User: The target is an anti-sigma factor antagonist: MDLSVSSTEQGAVTVVHVAGEIDVYTAPLLREVLDKQVAAGRTSLVVDLEKVTFMDSTGLGVLVGRLKLVRGQNGALRIVSAQERILKVFKITGLDKVFHIYPTVDEAVEASDSNSV

The starting minibinder is: GLEELAFELFRLFVELFRYQDDGDEENMERTLEQINRLHRRMVRAMGLKNAEELLEFVAERAREMVETGDEDESYYRDPIRAFLERIFRRQ

All structures and outcomes here come from comparing computed models, not from measurement.

What do the binder replacements L16H and Q20M do in the first trial?

Advisor: Computed binding goes down sharply. H16 hydrogen-bonds to the backbone of target T93, a residue L16 rested against, and M20 touches target G94 and L95, where Q20 met G94 and V98. The binder shifts, and its F13 leaves target I92 and T93. The starting design remains the incumbent.

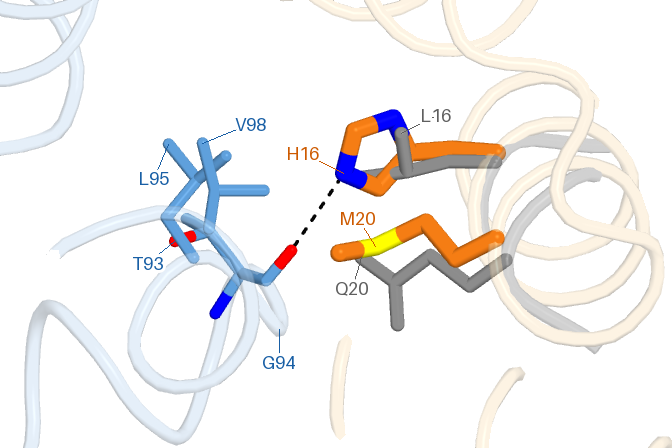
L16H and Q20M near target T93, G94, L95 and V98, with the old binder laid onto the new pose, old side chains gray, new ones orange and target residues blue. The close-ups each come from a single predicted structure, whose polar contacts are dashed; the text follows the consensus of the predictions, so the two can differ.

User: What about L16H with L55Y?

Advisor: This pair is predicted to impair binding greatly. H16 again bonds to the backbone of target T93. In helix 3, L55 lay against target I92, whereas the larger Y55 meets target S57 in a shifted pose. Binder F13 again loses its contacts, so disrupted nonpolar packing may be the cost.

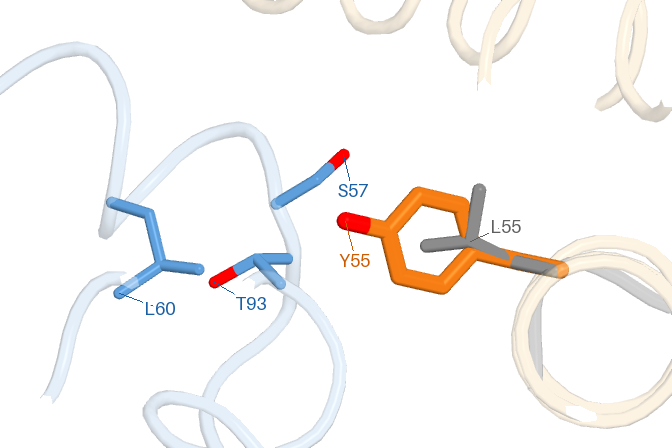
L55Y near target S57, L60 and T93, with the old binder laid onto the new pose.

User: And F17Y, E25R and R40L together?

Advisor: Computed binding falls steeply, and the binder cannot be placed reliably. Previously F17 touched target T93, R40 grazed target V24 and Y25, and E25 formed a salt bridge with target R71. An arginine facing target K68 and R71 could be repelled, though that is only an inference.

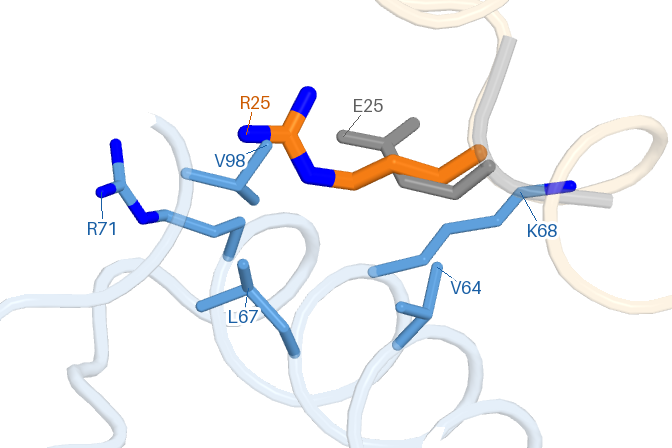
E25R with target V64, L67, K68, R71 and V98.

User: How does Q20M fare with E60A?

Advisor: It is predicted to impair binding. M20, in helix 1, keeps the glutamine's contacts with target G94 and V98 and adds L95, while binder position 60 has no stable contact either way. The contacts do not explain the decline.

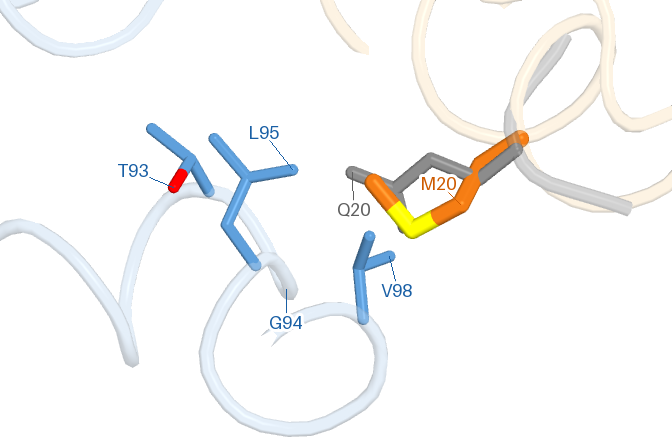
Q20M beside target T93, G94, L95 and V98.

User: What happens with L16H, E33Y and L48R?

Advisor: Computed binding goes up, and all three replacements enter the incumbent. In helix 2, Y33 lies against target T58, which E33 only brushed. H16 bonds to the backbone of target T93, and position 48 has no lasting contact. The aromatic ring plausibly offers a broader packing surface, but the trial does not isolate it.

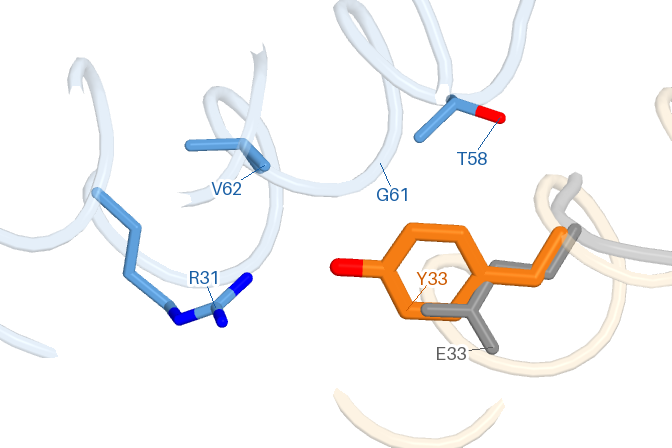
E33Y among target R31, T58, G61 and V62.

User: On that incumbent, what do Q20P, E25V and M28A do?

Advisor: They are predicted to impair binding severely. P20 gives up target G94 and V98, and A28 no longer reaches target V64. V25 still touches target V64 and K68 but cannot pair with R71. Shorter side chains probably leave this patch poorly covered, and proline may also distort helix 1.

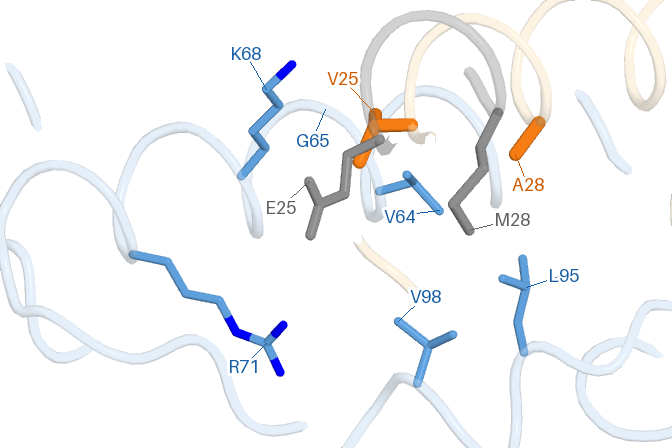
E25V and M28A facing target V64, K68, R71 and L95.

User: What about E25W with A59L?

Advisor: Computed binding drops a long way. W25 spreads across target V64, L67, K68, R71 and V98 without the salt bridge, and L59 presses on target I92, which A59 hardly reached. Binder F13 and E56 both lose target I92, suggesting that the added bulk displaces existing contacts.

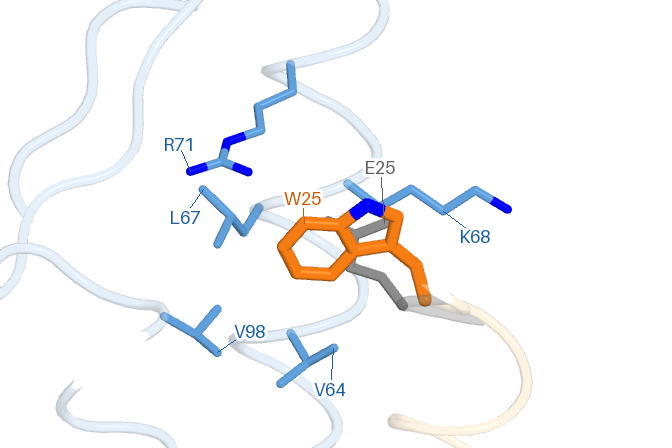
E25W against target V64, L67, K68, R71 and V98.

User: And H16M with E25S?

Advisor: Binding is predicted to be much impaired. M16 touches target T93 without the histidine's hydrogen bond, and the small S25 retains target K68 but loses V64 and R71. Binder Q20 also lets go of target G94. Any of these losses could contribute.

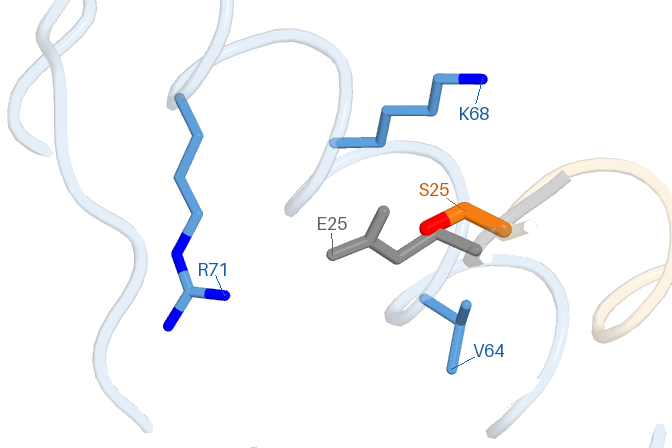
E25S near target V64, K68 and R71.

User: How do H16V and F17Y turn out?

Advisor: Computed binding goes down markedly. V16 only skims target T93, and its side chain cannot hydrogen-bond. Y17 keeps the phenylalanine's contact with target T93 and adds a bond to the backbone of I92. Either that fails to make up for the histidine, or the hydroxyl carries its own cost.

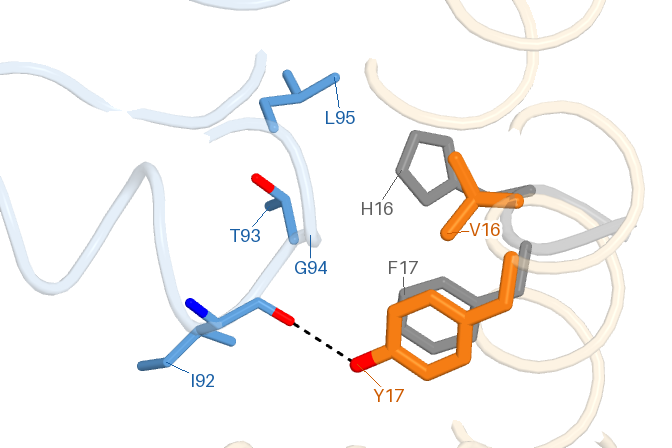
H16V and F17Y beside target I92, T93, G94 and L95.

User: What if the replacements are H16Y and E26W?

Advisor: They are predicted to impair binding heavily. Y16 preserves the bond to the backbone of target T93, but W26 loses the glutamate's contact with target K68. Binder Q20 also moves its hydrogen bond from target G94 to T93 and leaves V98. Keeping a donor at position 16 appears insufficient by itself.

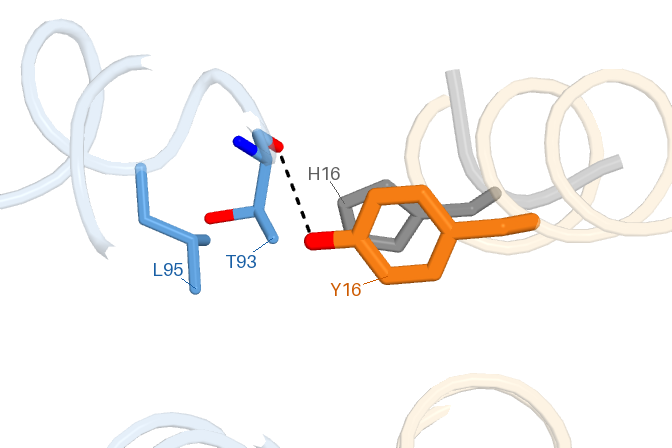
H16Y with target T93 and L95.

User: What comes of N36K, L55P and E56R?

Advisor: Computed binding plunges, with no dependable placement of the binder. N36 had hydrogen bonds to target S57 and T58, and E56 a salt bridge with target K88. Lysine may be too long for the first site and arginine repelled at the second. L55 had no stable contact in the incumbent, but proline could disrupt helix 3.

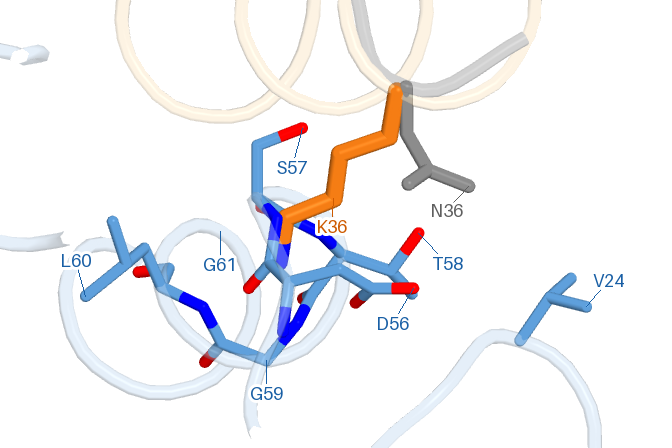
N36K near target D56, S57 and T58, with the variant laid onto the earlier design's pose.

User: And F17H with M28F?

Advisor: A large drop in binding is predicted. H17 loses the phenylalanine's hold on target T93 and just grazes I92, while F28 meets target L95 instead of V64. The binder shifts, perhaps because a polar ring at 17 and a rigid one at 28 fit the original arrangement poorly.

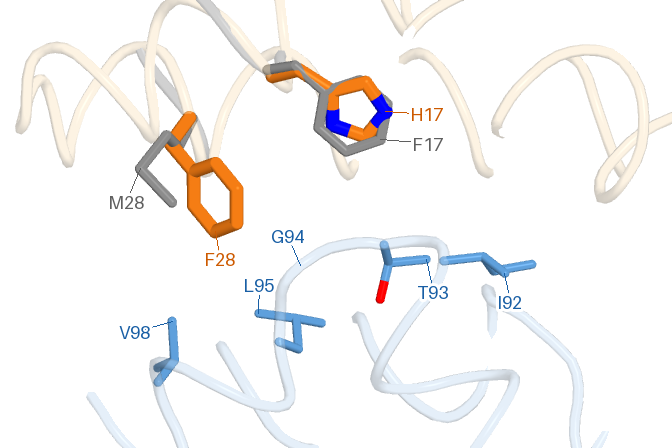
F17H and M28F near target I92, T93 and L95, with the old binder laid onto the new pose.

User: What do H16Y, Q20M and Q91N give?

Advisor: Computed binding goes far down. Y16 still bonds to the backbone of target T93, but M20 touches only target G94, and binder E25 leaves target V64 and K68 as the pose moves. Binder position 91 has no steady partner. Both trials with Y16 fare badly, hinting that tyrosine is too large there.

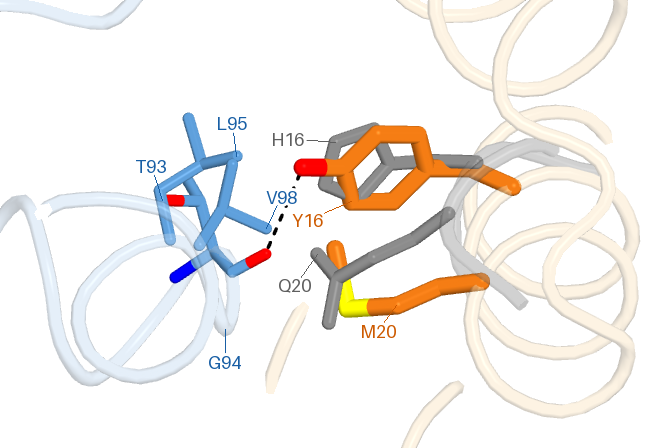
H16Y and Q20M beside target T93, G94, L95 and V98.

User: How about Q20S and I35T?

Advisor: The pair is predicted to impair binding strongly. S20 loses the glutamine's hydrogen bond and packing at target G94 and scarcely reaches V98. T35, like I35, only brushes target S57. Serine is probably too short, although threonine could also unsettle helix 2.

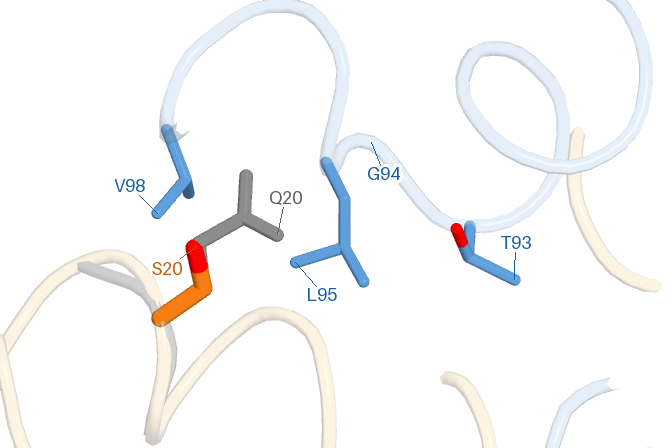
Q20S near target T93, G94, L95 and V98.

User: What about Q20M with E25L?

Advisor: These replacements are predicted to improve binding, and both join the incumbent. M20 trades the hydrogen bond to target G94 for packing across G94, L95 and V98. L25 gives up the salt bridge with target R71, keeps V64 and K68, and adds L67. Better nonpolar coverage is a plausible reason. Yet M20 made the same contacts in the losing trial with E60A, so its value may depend on the surrounding residues.

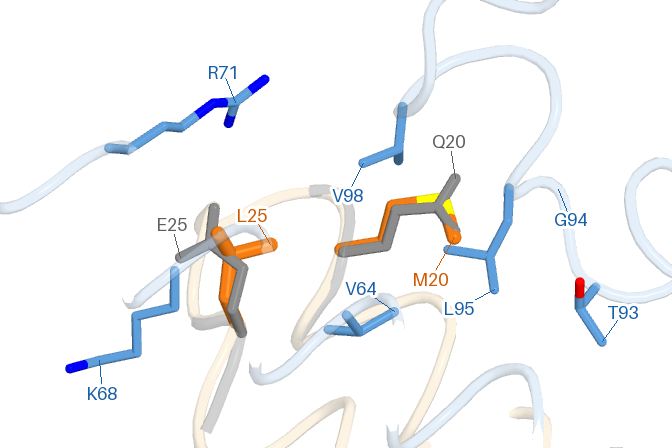
Q20M and E25L with target V64, K68, R71, G94, L95 and V98.

User: From there, what do L2A, R40M and M42L do?

Advisor: Computed binding is essentially unchanged, so the incumbent stays. R40 rested on target V24 and hydrogen-bonded to Y25, whereas M40 merely grazes target V24. Binder positions 2 and 42 make no steady contact before or after. The arginine's contacts seem to add little.

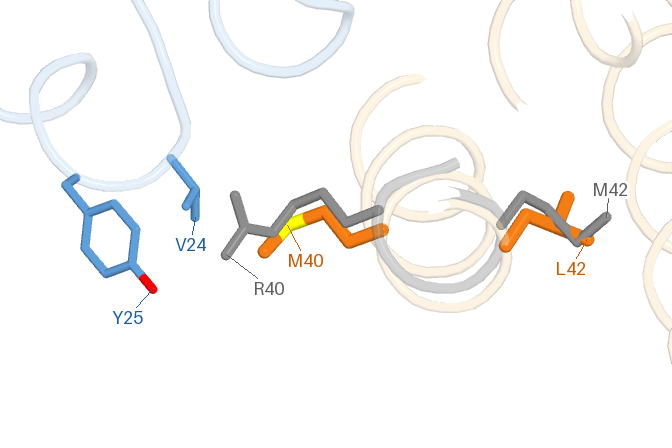
R40M and M42L, shown with target V24 and Y25.

User: And R40M with E60A and R77L?

Advisor: Predicted binding holds about level, and none is carried forward. M40 loses target V24 and Y25, while binder positions 60 and 77 have no stable partner in either design. This again suggests that R40 is dispensable.

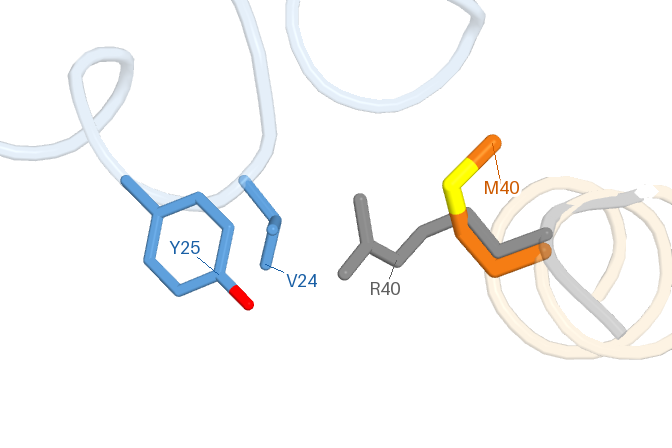
R40M near target V24 and Y25.

User: What is the effect of M20N and Y33Q?

Advisor: Computed binding goes down. N20 bonds to the backbone of target G94 but loses the methionine's packing on G94, L95 and V98. Q33 loses the ring's contacts with target T58 and G61. The hydrogen bond apparently does not repay the lost packing, though the two replacements cannot be separated.

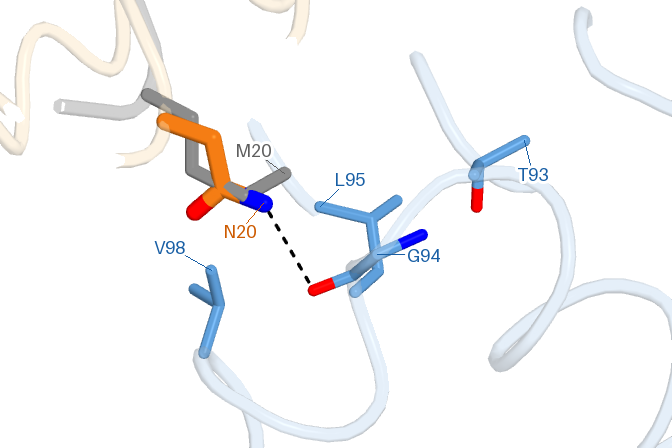
M20N beside target T93, G94, L95 and V98.

User: Which design is best overall, and what does this target want?

Advisor: The best carries L16H, Q20M, E25L, E33Y and L48R, and its computed binding is far above the start's. Its sequence is: GLEELAFELFRLFVEHFRYMDDGDLENMERTLYQINRLHRRMVRAMGRKNAEELLEFVAERAREMVETGDEDESYYRDPIRAFLERIFRRQ

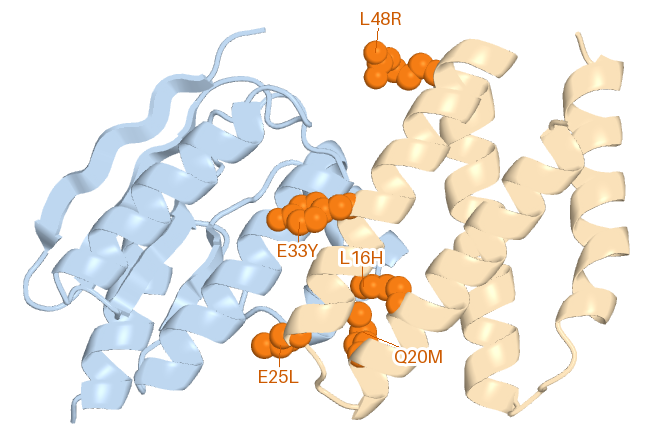
The final complex, with the target pale blue, the binder pale orange and side chains that differ from the start as orange spheres.

In binder helix 1, the predictions favor histidine at 16 bonding to the backbone of target T93, phenylalanine at 17 against that same residue, and a long side chain at 20 spanning target G94 and V98. In helix 2, they favor a medium-sized nonpolar leucine at 25, paired with M20 and covering target V64, L67 and K68, and an aromatic ring at 33 over target T58 and G61. These preferences come from combined replacements, so individual contributions remain uncertain.

The favored design also keeps nonpolar L32 on target L60, G61 and V64, polar N36 bonded to target S57 and T58, acidic E56 paired with target K88, and R63 bonded to the backbone of target K91 and I92. Binder position 40 tolerates methionine.

The predictions disfavor combinations that shorten position 20, put very small or bulky residues at 25, swap H16 or F17, introduce helical prolines, or place arginine opposite the target's positive side chains. Extra contacts alone do not assure better computed binding, and every variant that shifts the pose fares much worse.